Mutational analysis of an antibody Fv designed against the HicA toxin

The Fv covered a surface of HicA, the toxin of a toxin-antitoxin system from Pseudomonadota, that ran from the N-terminal helix across the end of a neighbouring helix to a β-strand. Nonpolar side chains and accessible backbone groups made up much of this patch, with charged residues around it.

Target sequence: MKSRHRKTLEAIFRTPTSAAVVFSDIEALVIHLGGQVLEREGSRVRLVLGDVQWRCHRPPSGKEAKKYQVEEAREFLQRAGVEP

Starting Fv: VH: DVQLQESGPSLVKPSQTLSLTCSVTGDSDDIAARSWIRKFPGNRLEYMGFVGYRDRTDYNPSLKSRISITRDTSKNQYYLDLNSVTTEDTATYYCANGDYDYWGQGTLVTVSA VL: DIVLTQSPATLSVTPGNSVSLSCRASQSVYKYLHWYQQKSHESPRLLIKYASTLASGIPSRFSGSGSGTDFTLSINSVETEDFGMYFCQQRVNGRVTFGGGTKLEIK

A model of the two together, with the target as the first chain:
């Protein structure tokens, strides 16, 4: 049975790029994988997984990530050696 | 509900390898990271390391020469090996999720001649 | 490593009174400070995440505050089930460390 986090991982890798991925679900996935979410000034966050980092802006609470952010998250996960 | 359960020997002799198993139920995904933490007799907690997706590991530098954390996703089990133990490794050993929201009950391991 | 110093080491309180527990970090951990309760013969239980966010299922009498280096766990109107050990934890820069703990005991 697929976990919520595995479903999020699969959604990040769908083509064409999904507009329905909630940003906080990306953060939760990274923590579930053993990474960290580090908050900075304002809306800035840094997601860390292994030795790979992704710097981005968190949208308002509960909002979907922009498509370009989903693509950046995909690239971040790929660099960290994570794929569905 | 996710449940974690530690198991292994309660007594290990100095210089031997301490080997523990964390069995996970209620969650069967292969992308989860699981951590090992220990509590010394003086109530000091120490992060030991984790293993996660694609067998990625992170180890506390103080243990890096002695520790190995592995997993078998088909059994949903996570393993701790700590080599060359001394009496200072006597502690209660816990496994936990990567965000530390679920912990096992802990298992006391005594290192004694 | 980032050292977390908890004070006091022991805090005696009569049920119904309120208390505050301190955790000080040797360098900024921003808001990445988490609090755990551990009762005798039990595993640790997450109370507060990210300095001030109440974990699921935790009574509202628990609250957290602070950022940077100085953090506080507050318990409003302590109940008898609240006695035990309290630990803070940080996870900045991939290095996980815990405070030395505060024992909350009945006065």
């Amino acid at each position: 049975m697929k976990s919520r986090h595995r479903k999020t991982l699969e959604a990040i890798f769908r083509t064409p790029t999904s507009a329905a991925v909630v940003f906080s679900d990306i953060e939760a996935l990274v923590i579930h994988l053993g990474g960290q979410v580090l908050e900075r000034e304002g809306s800035r966050v840094r997601l860390v997984l292994g030795d790979v980092q992704w710097r981005c802006h968190r949208p308002p609470s509960g909002k979907e990530a922009k498509k370009y952010q989903v693509e950046e998250a995909r690239e971040f996960l790929q660099r960290a050696g994570v794929e569905p | 509900d996710v449940q974690l359960q530690e198991s292994g020997p309660s007594l290990v002799k100095p210089s031997q390898t301490l080997s523990l198993t964390c069995s996970v139920t209620g969650d069967s995904d292969d992308i989860a990271a699981r951590s090992w933490i220990r509590k010394f007799p003086g109530n000091r907690l120490e992060y030991m390391g984790f293993v996660g997706y694609r067998d990625r590991t992170d180890y506390n530098p103080s243990l890096k020469s002695r520790i190995s954390i592995t997993r078998d996703t088909s059994k949903n089990q996570y393993y701790l090996d700590l080599n060359s133990v001394t009496t200072e490794d006597t502690a209660t050993y816990y496994c936990a999720n990567g965000d530390y929201d679920y912990w096992g009950q802990g298992t006391l391991v005594t290192v004694s001649a | 490593d980032i050292v977390l110093t908890q004070s006091p080491a022991t805090l005696s309180v009569t049920p119904g009174n309120s208390v505050s527990l301190s955790c000080r970090a040797s360098q900024s951990v921003y808001k990445y400070l988490h609090w755990y309760q551990q009762k005798s013969h039990e595993s640790p239980r997450l109370l507060i995440k990210y300095a001030s966010t109440l974990a699921s299922g935790i009574p509202s009498r628990f609250s957290g505050s602070g950022s940077g280096t100085d953090f506080t766990l507050s318990i409003n109107s302590v109940e008898t089930e609240d006695f035990g050990m309290y630990f803070c934890q940080q996870r900045v820069n991939g290095r996980v460390t815990f405070g030395g703990g505060t024992k909350l005991e009945i006065k």

All structures were computed, and every statement about binding is a prediction drawn from a modelled interface rather than a measurement. Binder residues are marked HC (heavy chain) or LC (light chain), and unmarked residues belong to the target. Numbering is sequential along each chain and follows no antibody scheme. Each variant was compared with its parent, the best design up to that point.

1. HC D29→R + HC D30→K + HC I31→V + HC R56→K altered CDR-H1 and CDR-H2. In the parent, HC D29 hydrogen-bonded to target S3 and H32, HC D30 formed a salt bridge with R6, HC I31 lay against H5, R6, H32 and L33, and HC R56 bonded to the A80 backbone. Predicted binding was greatly reduced, and the parent was kept. The variant could not be placed reliably on the target. Replacing acidic residues with basic ones near R6 plausibly caused repulsion, although no mutation was isolated.

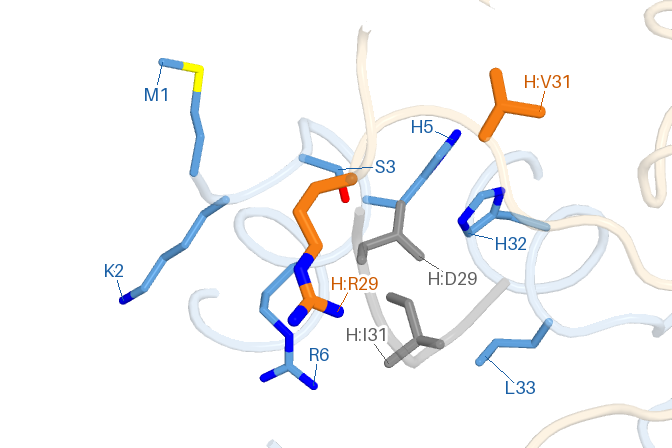
HC I31→V and HC D29→R are overlaid on the parent's pose near target S3, H5, R6, H32 and L33, with old side chains gray, new ones orange and target residues blue. Throughout, dashed lines are the polar contacts of just the one model drawn; the discussion ignores those that don't recur across predictions.

2. HC I31→S + HC Y53→V + LC R91→N + LC G94→N involved both chains. HC I31 had rested between the target helices, while HC Y53 contacted L33, V82 and E83 and bonded to the E83 backbone. Both LC residues used their main chains to hydrogen-bond to Q36. The variant underperformed severely in silico and gave no dependable complex. Shrinking the bulky HC side chains may have stripped nonpolar contact from L33, but the LC mutations could also have been responsible.

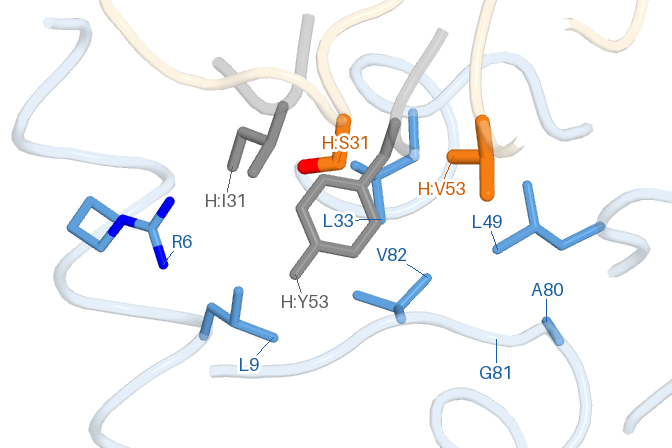
HC Y53→V and HC I31→S are shown with target R6, L9, L33, L49 and V82.

3. LC R91→Q changed only a CDR-L3 residue whose backbone hydrogen-bonded to target Q36. Predicted binding was sharply reduced, and the model settled on no trustworthy orientation. A main-chain bond should not require arginine, so the parent's contact did not explain the loss.

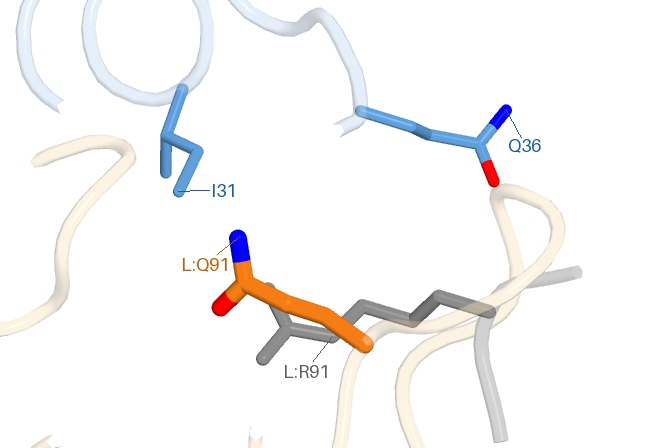
LC R91→Q is shown beside target I31 and Q36.

4. HC I31→L + HC G52→S + LC V92→E + LC G94→Q were introduced together. HC I31 had touched target H5, R6, H32 and L33, whereas HC G52 had no stable partner. LC V92 only grazed Q36, to which the LC G94 backbone was hydrogen-bonded. Predicted binding was improved, and the variant became the parent. HC L31 exchanged contact with H32 for L9, and HC S52 hydrogen-bonded to the L33 backbone. LC E92 made a main-chain bond to Q36 and a salt bridge with R40, while LC Q94 merely brushed Q36 and G50. The HC D29 bond to S3 and the HC A33 contact with L33 disappeared. The new polar bonds and leucine packing probably outweighed these losses, though this variant could not separate their contributions.

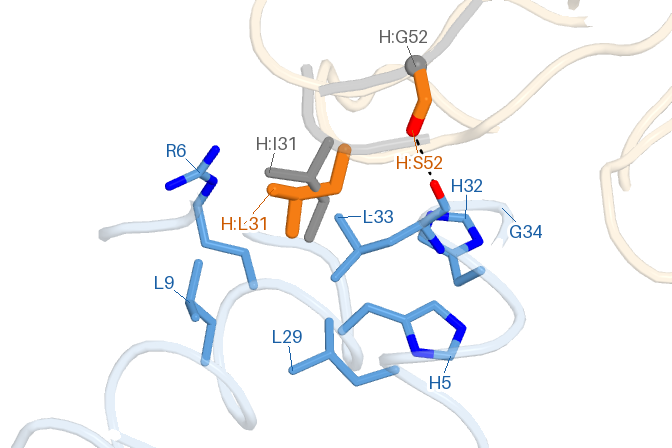
HC I31→L and HC G52→S are shown with target H5, R6, L9, H32 and L33.

5. HC S52→T added a methyl group to the CDR-H2 residue that bonded to the backbone of target L33. The variant outperformed its parent in silico and was carried forward. Threonine retained the hydrogen bond. Elsewhere, HC R54 gained a salt bridge with E83, and LC N93 lost a main-chain bond to Q36. The β-branched side chain may have held its hydroxyl more firmly toward the end of the helix, where backbone carbonyls typically lack helical partners.

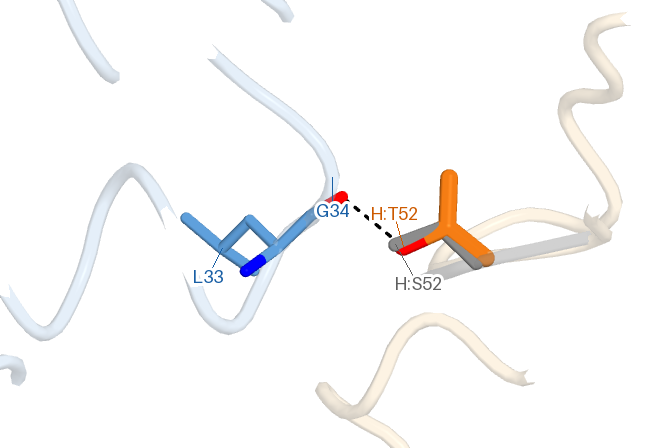
HC S52→T is shown next to target L33 and G34.

6. LC R91→Q was tested in the updated parent, where the arginine still bonded to target Q36 through its backbone. Predicted binding was reduced, though less steeply than in variant 3. Glutamine preserved that bond, but the salt bridge between HC R54 and E83 was absent. Losses in both backgrounds suggested an indirect role for the arginine side chain, perhaps in supporting loop shape.

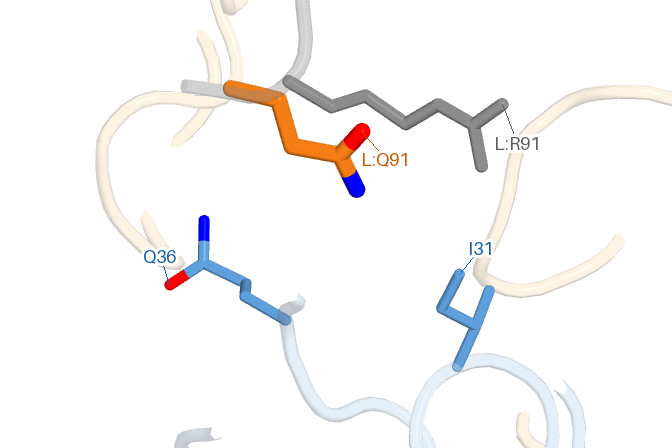
LC R91→Q appears with target I31 and Q36.

7. HC Y53→R replaced a CDR-H2 tyrosine that by now nestled among target L33, L49, G81 and V82 and hydrogen-bonded to the A80 backbone. The variant underperformed by a wide margin in silico, and no credible binding mode emerged. A flexible, charged side chain was probably a poor substitute for an aromatic ring in this largely nonpolar patch.

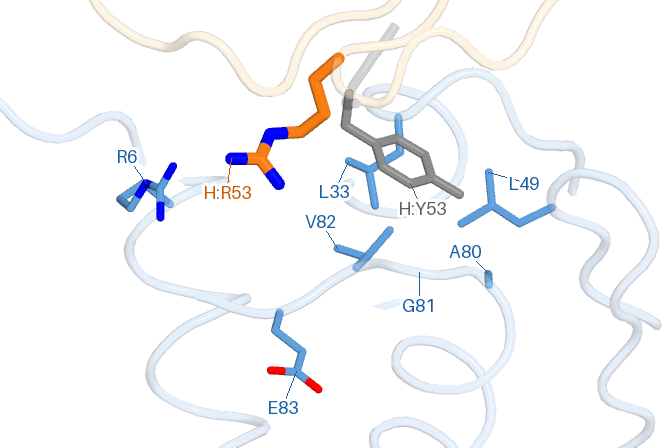
HC Y53→R is shown among target L33, L49, A80, G81 and V82.

8. LC N93→S shortened a CDR-L3 residue in marginal contact with target Q36. Predicted binding was essentially unchanged, so the parent was retained. Serine touched Q36 just as lightly. The salt bridge from LC E92 to R40 reappeared, while that from HC R54 to E83 was lost. Neither asparagine nor serine seemed to contribute much here.

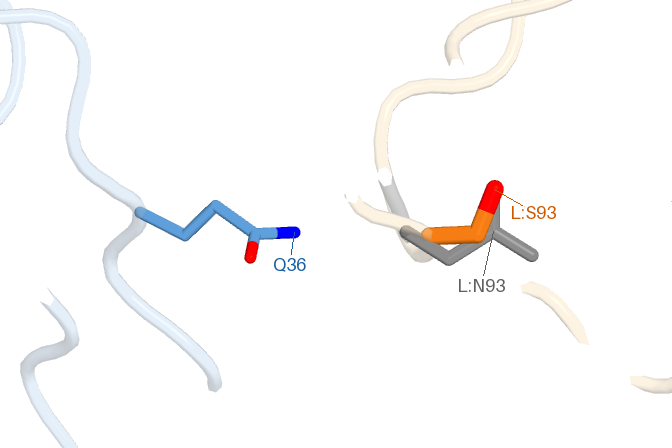
LC N93→S is shown near target Q36.

9. HC D99→E lengthened an acidic CDR-H3 side chain that had only skimmed target I31. Predicted binding was improved, and this variant became the parent. HC E99 lay against H32 and hydrogen-bonded to it, although HC R54 lost its salt bridge with E83. The extra methylene probably let the carboxylate reach a histidine that aspartate could not.

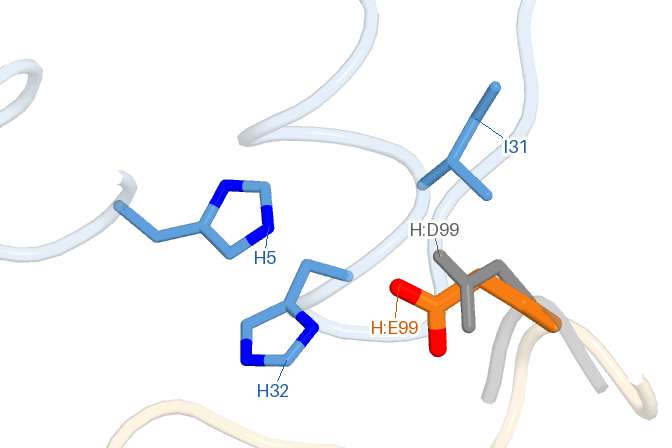
HC D99→E is shown with target H5, I31 and H32.

10. LC N93→S was repeated in the HC E99 background, where the asparagine still made only glancing contact with target Q36. The mutation left predicted binding about the same and was not adopted. Serine remained at the fringe of Q36, and HC Y53 no longer touched L49. The result again suggested that this LC side chain mattered little.

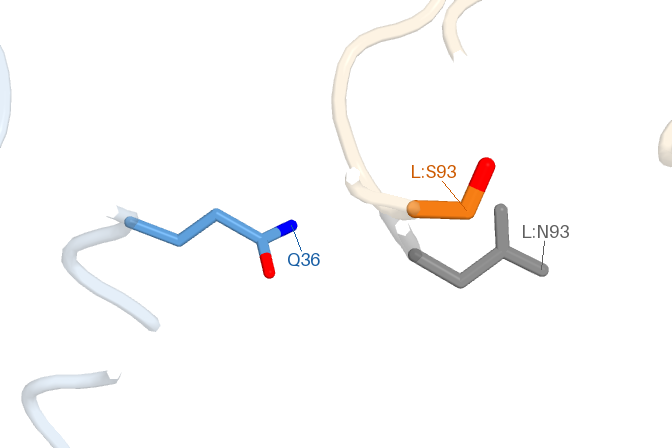
LC N93→S appears alongside target Q36.

11. HC L31→S + HC T52→I + HC Y53→F + LC Y32→F exchanged a leucine for a small polar residue and removed hydroxyls at the other sites. HC L31 had contacted target R6, L9 and L33, and HC T52 had bonded to the L33 backbone. HC Y53 and LC Y32 had bonded to the backbones of A80 and E39, respectively, with the latter also resting on L38. Predicted binding was greatly reduced, and the modelled complex was too uncertain to interpret. Lost packing and lost hydrogen bonds were both plausible causes, but could not be disentangled.

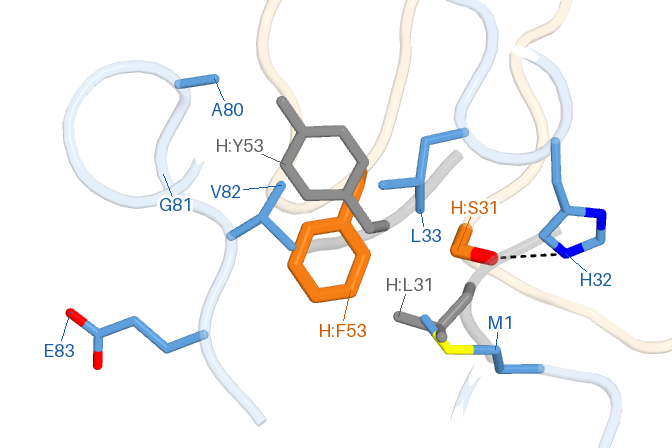
HC Y53→F and HC L31→S are shown with target H32, L33, A80, G81 and V82.

12. HC R56→S truncated a CDR-H2 arginine that lightly touched target G50 and A80. The variant underperformed in silico. Serine made no persistent contact with the target. The arginine may have offered useful reach or longer-range electrostatic attraction, since its sparse contacts alone hardly accounted for the difference.

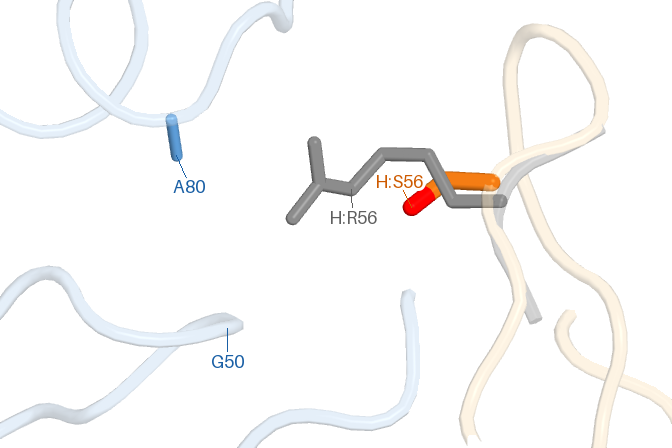
HC R56→S is shown near target G50 and A80.

13. HC R54→K conserved the charge of a CDR-H2 residue that hydrogen-bonded to the backbone of target G81. Predicted binding was effectively unchanged, and arginine was kept. Lysine formed a salt bridge with E83 in place of the backbone bond. One polar interaction apparently compensated for the other.

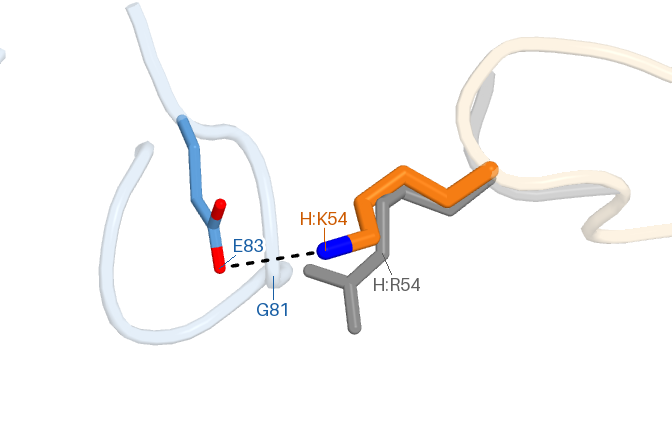
HC R54→K is shown with target G81 and E83.

14. LC V96→P placed proline at a CDR-L3 position that had no lasting contact with the target. The variant roughly matched the parent in silico and was not carried forward. Proline also stayed clear of the target, although LC N93 regained its main-chain bond to Q36. The loop seemed to tolerate the added constraint without benefiting from it.

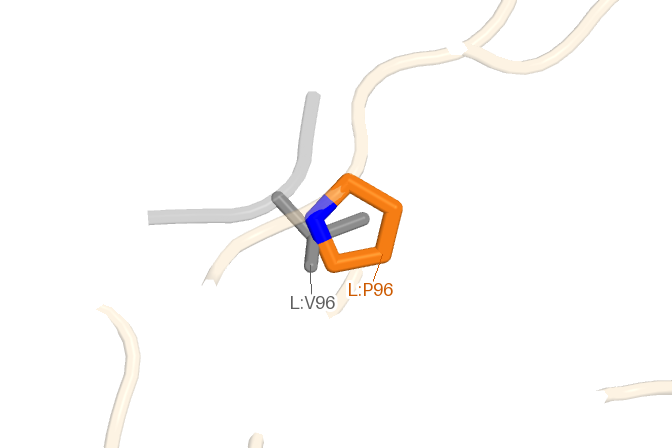
LC V96→P is shown with no target residue close enough to be drawn.

15. HC L31→G removed the CDR-H1 side chain that sat against target R6, L9 and L33. Predicted binding was strongly reduced. Glycine kept only a faint contact with L33, and HC D29 no longer lay against H32. A new hydrogen bond from HC E99 to H5 did not make up the deficit. This single mutation pointed to a need for nonpolar bulk between the target helices.

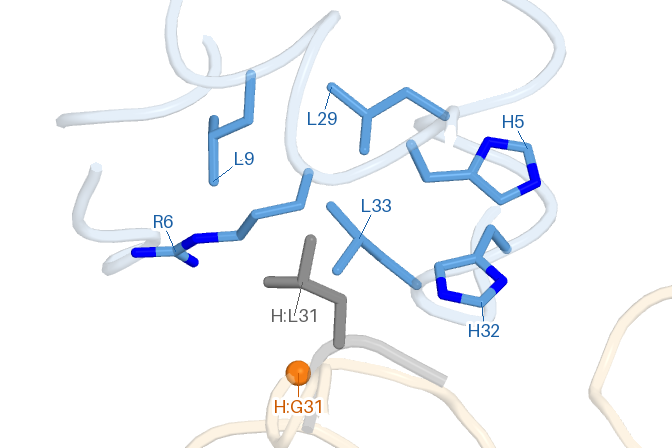
HC L31→G is shown among target H5, R6, L9, H32 and L33.

16. HC E99→Y substituted an aromatic residue for the glutamate that contacted and hydrogen-bonded to target H32. In silico, the variant underperformed the parent. Tyrosine spread over A28, I31 and H32 and bonded to the A28 backbone, but made no hydrogen bond to H32. Together with variant 9, this suggested that a carboxylate within reach of the histidine was worth more than broader packing.

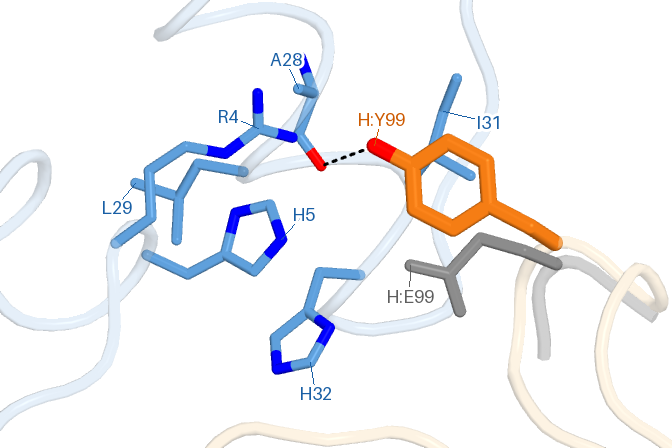
HC E99→Y is shown with target A28, I31 and H32.

17. HC T52→G restored the starting residue where threonine had hydrogen-bonded to the backbone of target L33. Predicted binding was greatly reduced, and the parent was kept. Glycine had no stable target contact. Neighbouring HC Y53 lost contact with L49 and shifted its hydrogen bond from the backbone of A80 to that of E83, while HC R56 bonded to the A80 backbone. This resembled the starting arrangement, suggesting that threonine both anchored CDR-H2 and helped position the tyrosine.

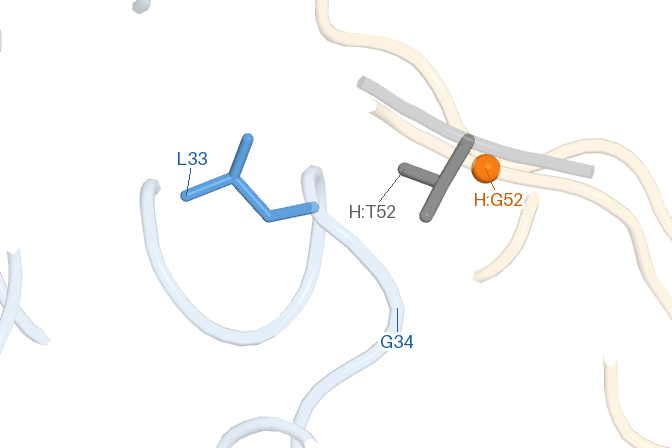
HC T52→G is shown beside target L33 and G34.

The best design was variant 9, which far outperformed the starting Fv in silico. It combined the changes retained from variants 4, 5 and 9, amounting to HC I31→L + HC G52→T + HC D99→E + LC V92→E + LC G94→Q, and its interface was modelled with confidence.

Final Fv: VH: DVQLQESGPSLVKPSQTLSLTCSVTGDSDDLAARSWIRKFPGNRLEYMGFVTYRDRTDYNPSLKSRISITRDTSKNQYYLDLNSVTTEDTATYYCANGEYDYWGQGTLVTVSA VL: DIVLTQSPATLSVTPGNSVSLSCRASQSVYKYLHWYQQKSHESPRLLIKYASTLASGIPSRFSGSGSGTDFTLSINSVETEDFGMYFCQQRENQRVTFGGGTKLEIK

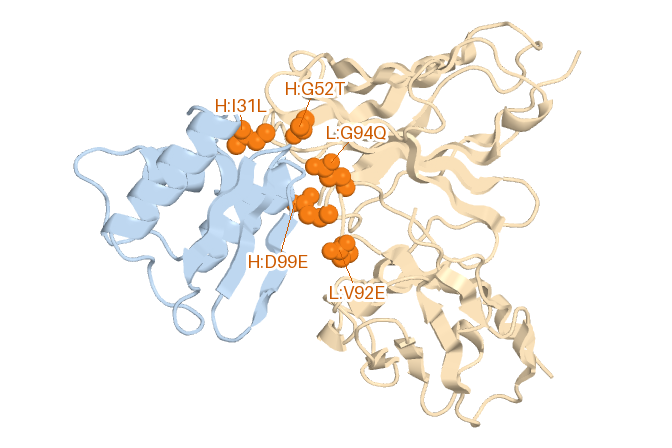
The whole final complex is shown with the target pale blue, the binder pale orange and side chains that differ from the start as orange spheres.

Overall, the predictions favored a binder centred on target H32 and L33. They called for a bulky aliphatic residue such as leucine at HC 31, a small hydroxyl-bearing residue at HC 52 (threonine over serine), tyrosine at HC 53 against the patch around L33, L49 and V82, and glutamate at HC 99 to reach H32. Arginine was preferred at HC 56 and LC 91 for reasons the contacts left unclear. Around this core, the final model paired HC D30 with R6 and LC K31 with E39, laid LC Y32 against L38, and held Q36 through the CDR-L3 backbone. HC 54, LC 93 and LC 96 tolerated the substitutions tested. The predictions argued against glycine at HC 31 or HC 52, arginine at HC 53, and a shorter acid or tyrosine at HC 99. Less certainly, because the mutations were only tested in combination, they also disfavored positive charge at HC 29 and HC 30, near target R6.